# Side-chain replacements in a nanobody designed against inositol monophosphatase

The target is inositol monophosphatase from Sulfolobaceae.

Target sequence: MREVLVKITKEIISFLYEEKDKQGIDKIIGKHGNDVTRVIDKKSEELIFDRLNHSGYKFMFVSEEAGVVNKENYEYIAIIDPLDGSTNYLNGIPWSSVSIAVYRRGEKDILSSFTGVVGNIFTKKIYSYDENFSYIDEEKISTPHPPDRLLILAYFSRSRLLSVKNFLDSLNADYKIRSLGSASLDMILVCTGKASIYFDVRGKLRNVDVAASSNFCKRLGIIPRNSRLEEIRVGIEKVEQIQEIILSSDQNLLNLIALSLQKA

Starting nanobody, numbered sequentially like the target: QVQLQESGGGLVQAGGSLRLSCAASGSVSHIVLMGWYRQAPGKQRELLASIIRKGDALYADSVKDRFTISRDNAKNTVYLQINSLKPEDTAVYYCNSFTVTRDGRRGTYWGQGTQVTVSS

Predicted complex (target, then binder):
């Protein structure tokens, strides 16, 4: 199945790359909670559904725009983010992706995916995993060394400013801080040894945003956690919110951010 | 170069208590975080507690009712009070620090460990 997902994702990211400068792709056509659905989001989603439906596998889809599709006759659950970093994509910031995570029928938890893929729309790099390994462009990778420089990928609201300040003050060291705008690609930077820590404490992420990247990281021994340092526990049978996510290979950074968040 | 030295381990009866100590020495400018971990035979090392310079502490749920971490910043020393010990607490207990050295570099440093054995 992994190879089928990789082939589909290469097609989808090529389509999205060609569509990025076309007129009308940003038109709002619907809303889901506090988020909007745009023409391009729906086009990407429909193309993914079409290709998966013609793959020879029977899927229930759980997807950002459509919600739950094909609930009654399926062997697999596909968790899909058809366009992660849509603001970046629409504004020409080259940090945006497509995600597909696949689960067997009867699985309940976000971390139980057996195969999946994240495709970077702009670099064309493909990140995928099977039961045991993670791959970059079909090259098997191993657990990386942490980066020498402290690169912090951080997302927080005004209500968390004091907690984040206390975390940064506790480091007593030079650091770089970024909010790059794609949750899945930010997580991949951590799990490939390019960033030190990722955290999002805005309460705005959903299972679809992080399902594939979480399972990619898991094969590398890097597990997404909440502020109590517990492994995240999120369902897969509908679109669900995630209040907070913390990801690092560095236990000291995990301890510091958790302390800062728990005291605020 | 930073060295961590644990002490205070040993053999104890179930229900007993021990106080573990860990002193940091060498090229220490500032210790960001100190903590205690343990590793039982055939298991992965697990975090028990961590403490920052100003005294705020994080505990693993499995030990939060029985273990207390503290630190003496003047002595660059961290303590772990371990009460109501059970045979399953038998492990090697490791001290860890996240330390800025005098040359401004950051590093993670580990002690060599101290054995705690709880007899039933």
């Amino acid at each position: 199945m992994r190879e089928v997902l990789v082939k589909i994702t290469k097609e989808i990211i090529s389509f999205l790359y060609e569509e990025k400068d076309k007129q009308g792709i940003d038109k709002i056509i619907g809303k889901h909670g506090n988020d909007v659905t745009r023409v391009i989001d729906k086009k990407s989603e429909e193309l993914i559904f079409d290709r998966l439906n013609h793959s020879g596998y029977k899927f229930m889809f759980v997807s950002e725009e459509a919600g739950v599709v094909n609930k009654e006759n399926y062997e697999y659950i596909a968790i899909i983010d058809p366009l992660d970093g849509s603001t970046n994509y629409l504004n020409g910031i080259p940090w945006s992706s497509v995600s597909i995570a696949v689960y067997r029928r009867g699985e309940k938890d976000i971390l139980s995916s057996f195969t999946g893929v994240v495709g970077n729309i702009f670099t064309k790099k493909i990140y995928s995993y099977d039961e045991n390994f993670s791959y970059i462009d079909e090259e098997k990778i191993s657990t990386p060394h942490p980066p020498d420089r402290l690169l912090i990928l951080a997302y927080f609201s005004r209500s968390r400013l004091l907690s984040v300040k206390n975390f940064l003050d506790s480091l007593n060291a030079d650091y770089k801080i970024r909010s790059l705008g794609s949750a899945s690609l930010d997580m991949i930077l951590v799990c490939t040894g390019k960033a030190s820590i990722y955290f999002d404490v805005r309460g705005k992420l959903r299972n679809v945003d992080v399902a594939a990247s979480s399972n990619f990281c898991k094969r590398l021994g890097i597990i997404p956690r909440n502020s109590r340092l517990e492994e995240i526990r999120v369902g897969i049978e509908k679109v669900e919110q995630i209040q907070e996510i913390i990801l690092s290979s560095d236990q000291n950074l995990l301890n510091l951010i958790a302390l800062s968040l728990q005291k605020a | 170069q930073v060295q961590l030295q644990e002490s205070g381990g040993g053999l104890v009866q179930a229900g007993g208590s021990l106080r573990l100590s860990c002193a940091a020495s060498g090229s220490v400018s500032h210790i960001v975080l100190m903590g205690w971990y343990r590793q039982a035979p055939g298991k992965q090392r697990e975090l028990l507690a961590s403490i920052i310079r100003k005294g705020d502490a994080l505990y693993a749920d499995s030990v939060k009712d029985r273990f207390t971490i503290s630190r003496d910043n003047a002595k660059n020393t961290v303590y772990l009070q371990i009460n109501s010990l059970k045979p399953e607490d038998t492990a090697v207990y490791y001290c860890n620090s996240f330390t800025v050295t005098r040359d401004g570099r950051r590093g993670t440093y580990w002690g060599q460990g101290t054995q705690v054995t709880v007899s039933s």

All structures and binding outcomes described here are computed predictions, not measurements.

## Round 1: V32Y+N96R

In the starting binder, the first reference, V32 of CDR1 rests on target L171 and L256, while N96 of CDR3 grazes target N252. With V32Y+N96R, predicted affinity falls far below the reference. No reliable pose emerges. The larger side chains may crowd the interface, but their effects cannot be separated.

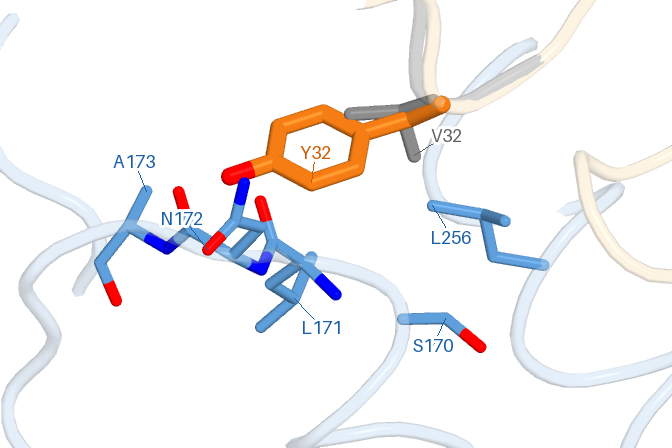
V32Y overlaid on the earlier pose near target L171 and L256, with the old side chain gray, the new one orange and target residues blue. Here and below, any dashes link polar atoms that lie close in one sampled model; the text follows the consensus of the predictions, so the two can differ.

## Round 2: S50L

Binder S50, in CDR2, lies against target N255 and hydrogen-bonds to it. Against the reference, S50L is expected to lose on binding. The variant cannot be placed with confidence. Leucine lacks the hydroxyl, and its shape may offer nothing in compensation.

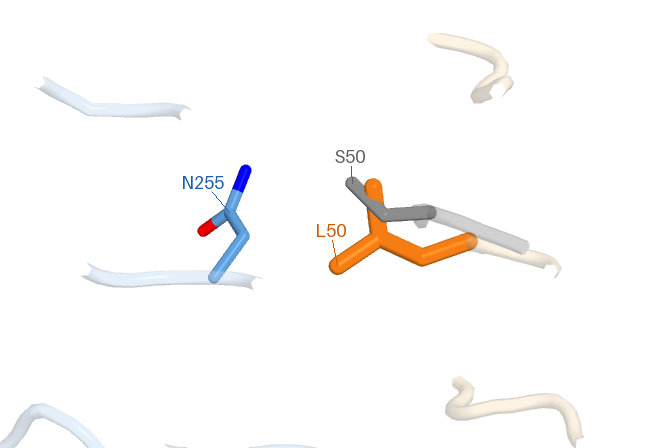
S50L beside target N255.

## Round 3: H30S+L58H

Binder H30 in CDR1 touches target N172, and L58 in CDR2 covers target N255 and L259. Introducing H30S+L58H sharply lowers predicted affinity. The pose becomes uncertain. Polar histidine may be a poor partner for L259, although shortening residue 30 could matter as much.

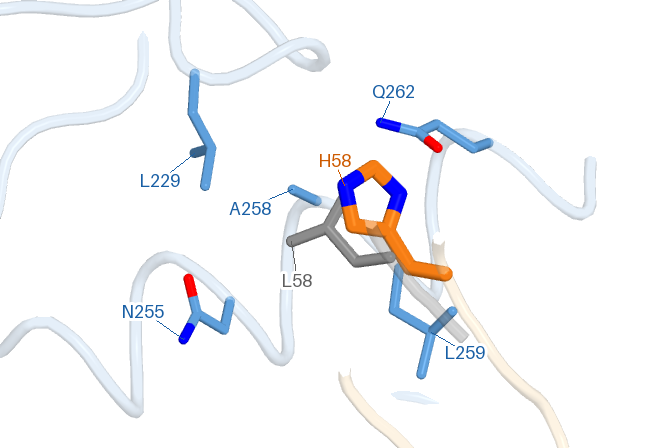
L58H near target N255, A258 and L259.

## Round 4: S50D+T108Y

Binder S50 and the CDR3 residue T108 hydrogen-bond to target N255 and N252, respectively. The model suggests that S50D+T108Y leaves affinity much lower than before. It finds no dependable pose, so the cost of burying a charge or fitting a bulky ring remains conjecture.

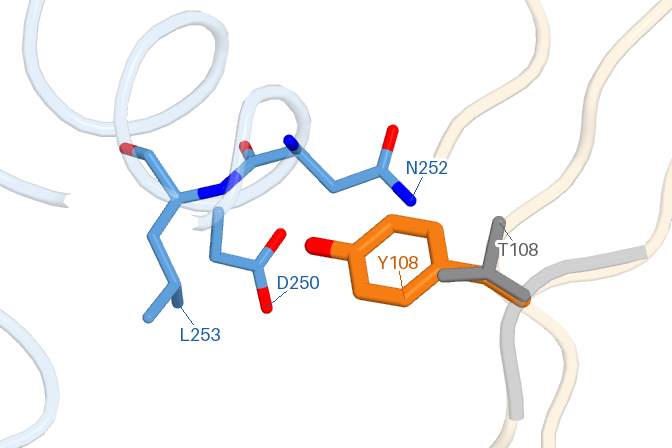
T108Y overlaid on the earlier pose near target D250, N252 and L253.

## Round 5: L58A+F98N

Binder L58 meets target N255 and L259, while F98 in CDR3 leans on target N252 and L256. The computed call on L58A+F98N is much weaker binding. No convincing complex forms. Both replacements remove hydrophobic surface, a plausible cause.

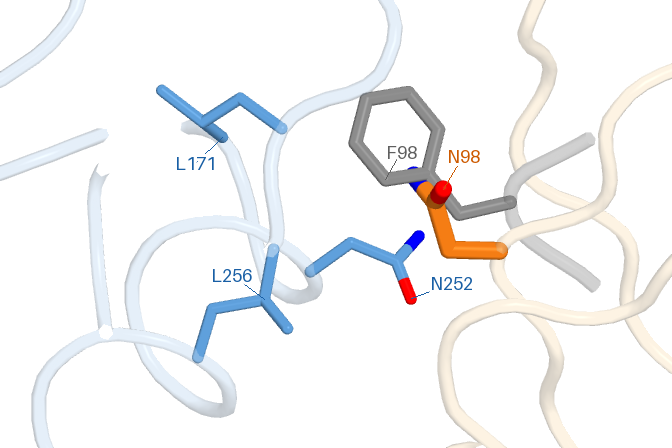
F98N near target L171, N252 and L256.

## Round 6: L33P

Binder L33, in CDR1, sits against N252, N255 and L256 on a target helix. With L33P, predicted affinity drops steeply relative to the reference, still the starting design. The pose is unresolved. Proline may both reduce packing and distort the backbone.

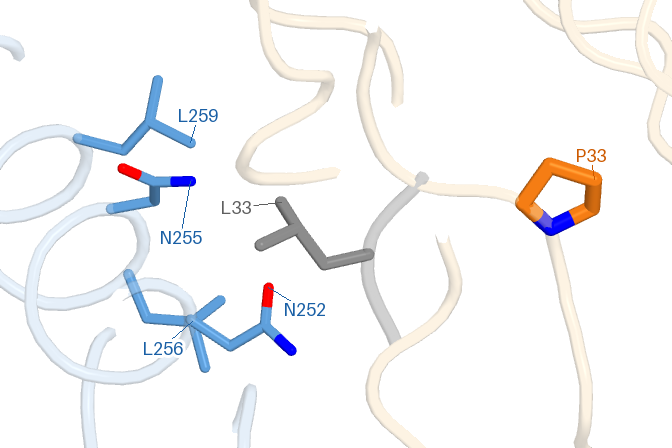
L33P overlaid on the earlier pose near target N252, N255 and L256.

## Round 7: S50I+R102K

Binder S50 hydrogen-bonds to target N255, whereas R102 in CDR3 has no lasting partner. Against the reference, S50I+R102K is predicted to win on binding, and it becomes the new reference.

I50 packs against target N255 and L259, while K102 remains free. Binder I52, A57 and L58 gain contacts with target L259, K263 and Q262, respectively, although L58 leaves N255. Isoleucine branches nearer the backbone than leucine and may fit this helix better, but its contribution is not isolated.

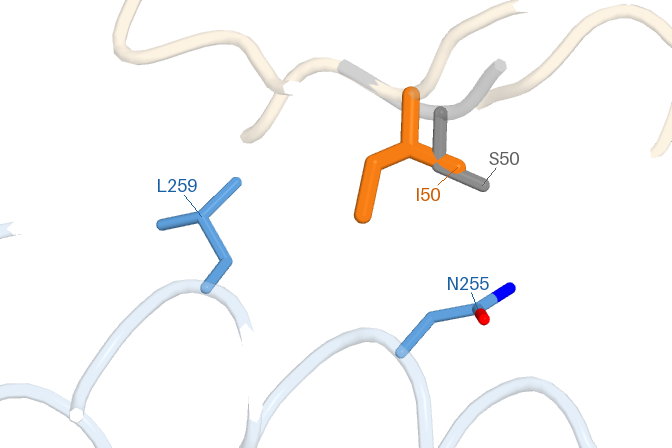
S50I beside target N255 and L259.

## Round 8: V28T

Binder V28, in CDR1, makes no persistent contact with the target. Introducing V28T greatly raises predicted affinity, and the replacement is carried forward.

T28 also stays clear of the target. Elsewhere, binder K102 forms a backbone-to-backbone hydrogen bond with target D174 and binder D56 reaches target L259, while binder T108 loses its bond to N252. A polar residue of similar size may favor a different loop conformation, but the contacts give no direct explanation.

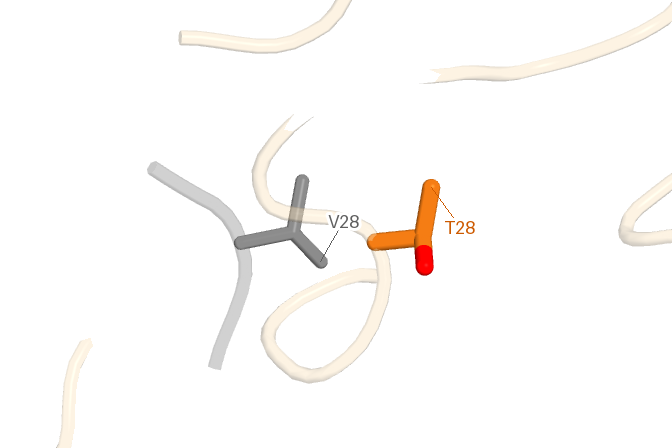
V28T, with no target residue near enough to draw.

## Round 9: I50S+G107S

Binder I50 rests on target N255 and L259, and G107 in CDR3 has no stable contact. The model suggests that I50S+G107S leaves affinity higher than before, making this variant the reference.

The restored S50 only brushes those residues, and S107 finds no partner. Binder L33, L58 and F98 gain packing on target N252, N255 and D250, respectively, while binder V32 loses contacts. Serine might steady CDR3 at position 107 or free space at position 50.

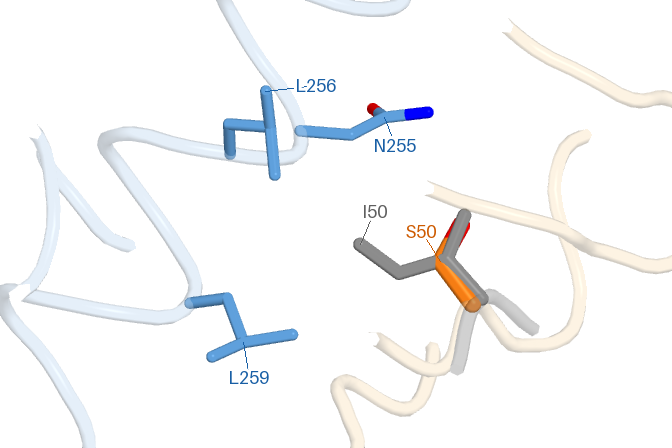
I50S near target N255, L256 and L259.

## Round 10: L33W

Binder L33 now contacts target N252 and L256. For L33W, the predicted call is far weaker binding. W33 lies on N252 and N255 instead, binder L58 loses target N255 and A258, and binder N96 loses its hydrogen bond to N252. The large ring probably displaces its neighbors from the helix.

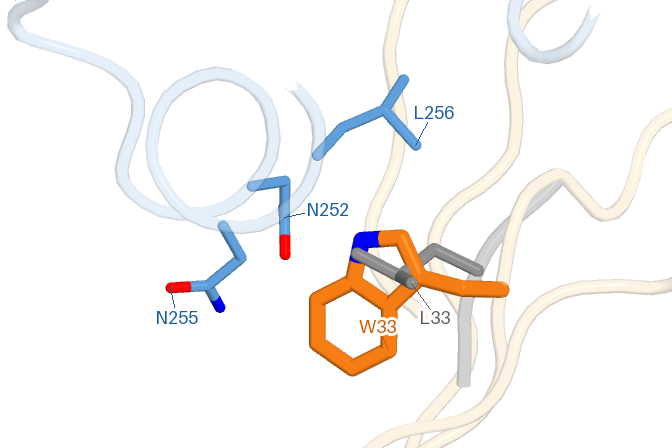
L33W beside target N252, N255 and L256.

## Round 11: S50Q+K102S

Binder S50 lightly touches target N255 and L259, and the K102 backbone pairs with that of target D174. With S50Q+K102S, modelled affinity decreases greatly relative to the reference.

Q50 hydrogen-bonds to target N252 and N255, and S102 keeps the backbone bond. However, the binder framework loses the Y37 hydrogen bond to N255 and the D61 salt bridge to target R228. Glutamine may form its bonds at the expense of existing ones, though K102S could contribute.

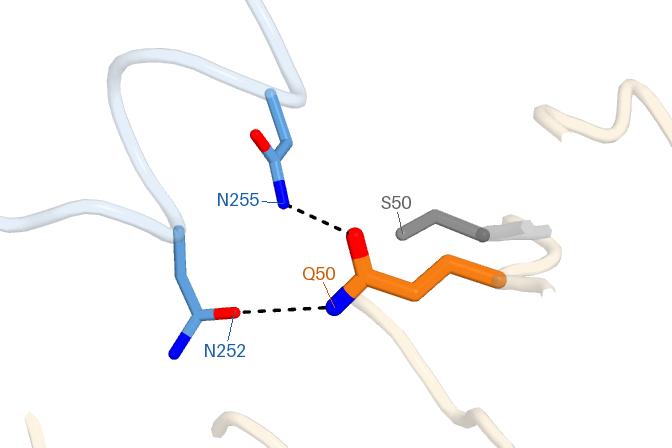
S50Q beside target N252 and N255.

## Round 12: S97G+R106N

In CDR3, binder S97 skims target N252. Binder R106 hydrogen-bonds to the target backbone at P147 and D148, lies along L150 and L253, and forms a salt bridge with D250. Against the reference, S97G+R106N is expected to lose on binding.

G97 remains marginal, and N106 has only a backbone bond to D148 and packing on L150. Neighboring residues gain contacts, but these apparently cannot replace arginine's reach and charge. Glycine may also loosen the loop.

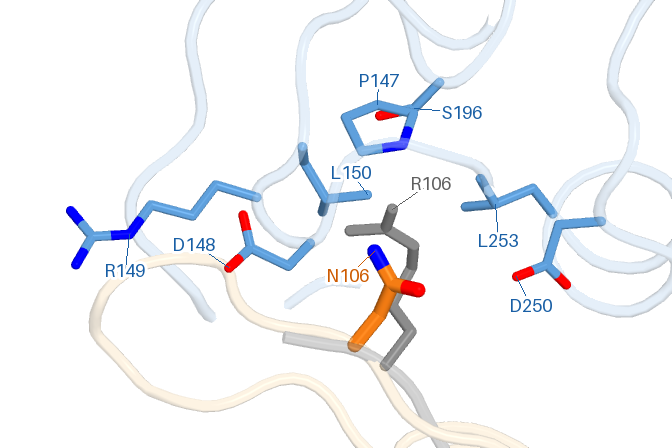
R106N near target P147, D148, L150, D250 and L253.

## Round 13: D56S+D103E

Binder D56, in CDR2, forms a salt bridge with target K263, while D103 in CDR3 grazes target R149 and D174. Introducing D56S+D103E lowers predicted affinity. S56 scarcely reaches target L259, and E103 only brushes D174. Losing the bridge is a likely cost, but binder R105 and R106 also lose bonds to target D148.

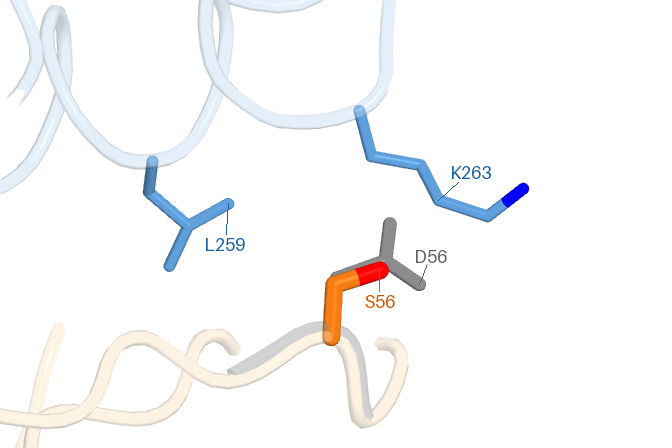
D56S near target L259 and K263.

## Round 14: G104E

Binder G104, in CDR3, lightly touches target loop residues D148 to L150, A173 and D174. The model suggests that G104E leaves affinity far lower than before.

E104 forms salt bridges with target R149 and K176 and a backbone bond with L150. Meanwhile, binder K102 and R106 lose hydrogen bonds to target D174 and D148, respectively. Glycine may permit a loop shape worth more than the added charge pairs.

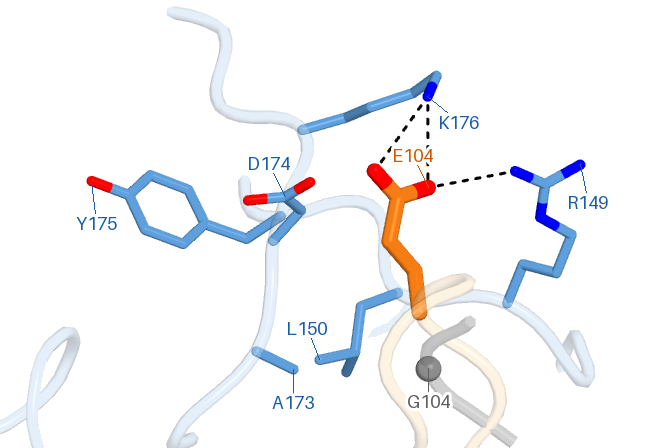
G104E among target R149, L150, D174 and K176.

## Round 15: F98W+D103N

Binder F98 contacts target D250, N252, L253 and L256, while D103 sits at the edge of target R149 and D174. The computed call on F98W+D103N is no clear difference, so the reference stays.

W98 trades L256 for target L171 and hydrogen-bonds to D250, while N103 stays peripheral. Binder L33 loses L256, and binder T108 loses a bond to N252 that the reference had regained. Gains and losses appear to balance.

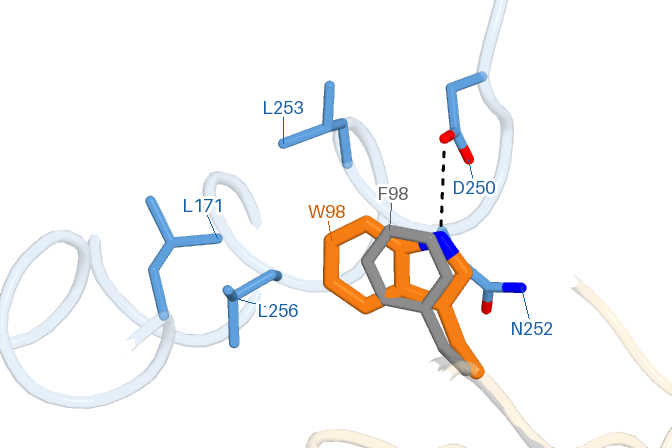
F98W among target L171, D250, N252, L253 and L256.

## What the predictions favor

The best design comes from round 9. It carries V28T+R102K+G107S and is predicted to bind far better than the start, with a confidently modelled interface.

Final sequence: QVQLQESGGGLVQAGGSLRLSCAASGSTSHIVLMGWYRQAPGKQRELLASIIRKGDALYADSVKDRFTISRDNAKNTVYLQINSLKPEDTAVYYCNSFTVTKDGRRSTYWGQGTQVTVSS

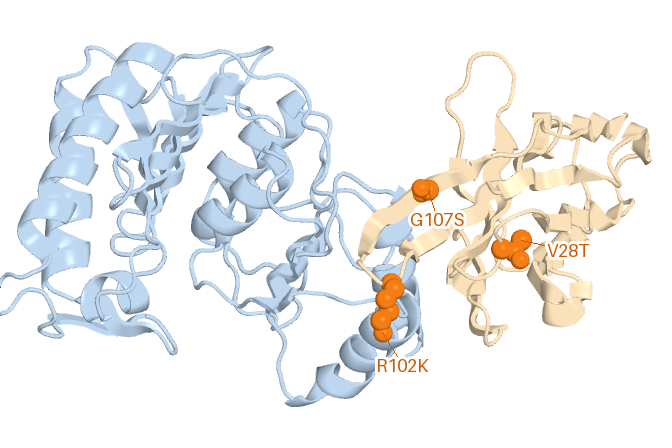
The final complex, with the target pale blue, the binder pale orange and side chains differing from the start as orange spheres.

The predictions favor hydrophobic coverage of the target helix from N252 to L259 by binder L33, I52, L58 and F98. Leucine suits position 33 better than proline or tryptophan, whereas position 98 appears to accept either phenylalanine or tryptophan. Binder Y37 supplies a hydrogen bond to target N255, as do N96 and T108 to target N252.

Around this core, the favored design pairs acidic binder D56 and D61 with target K263 and R228, and basic binder R105 and R106 with target D148 and D250. It keeps glycine at 104 and the backbone bond from 102 to target D174. Threonine is favored at 28 despite making no contact, while the serines at 50 and 107 are supported as a pair.

The predictions argue against leucine at 50 and, less certainly, against aspartate or glutamine there, added bulk at 32 and 96, and reduced hydrophobicity at 58 and 98. They also caution against new hydrogen bonds or salt bridges that displace existing ones.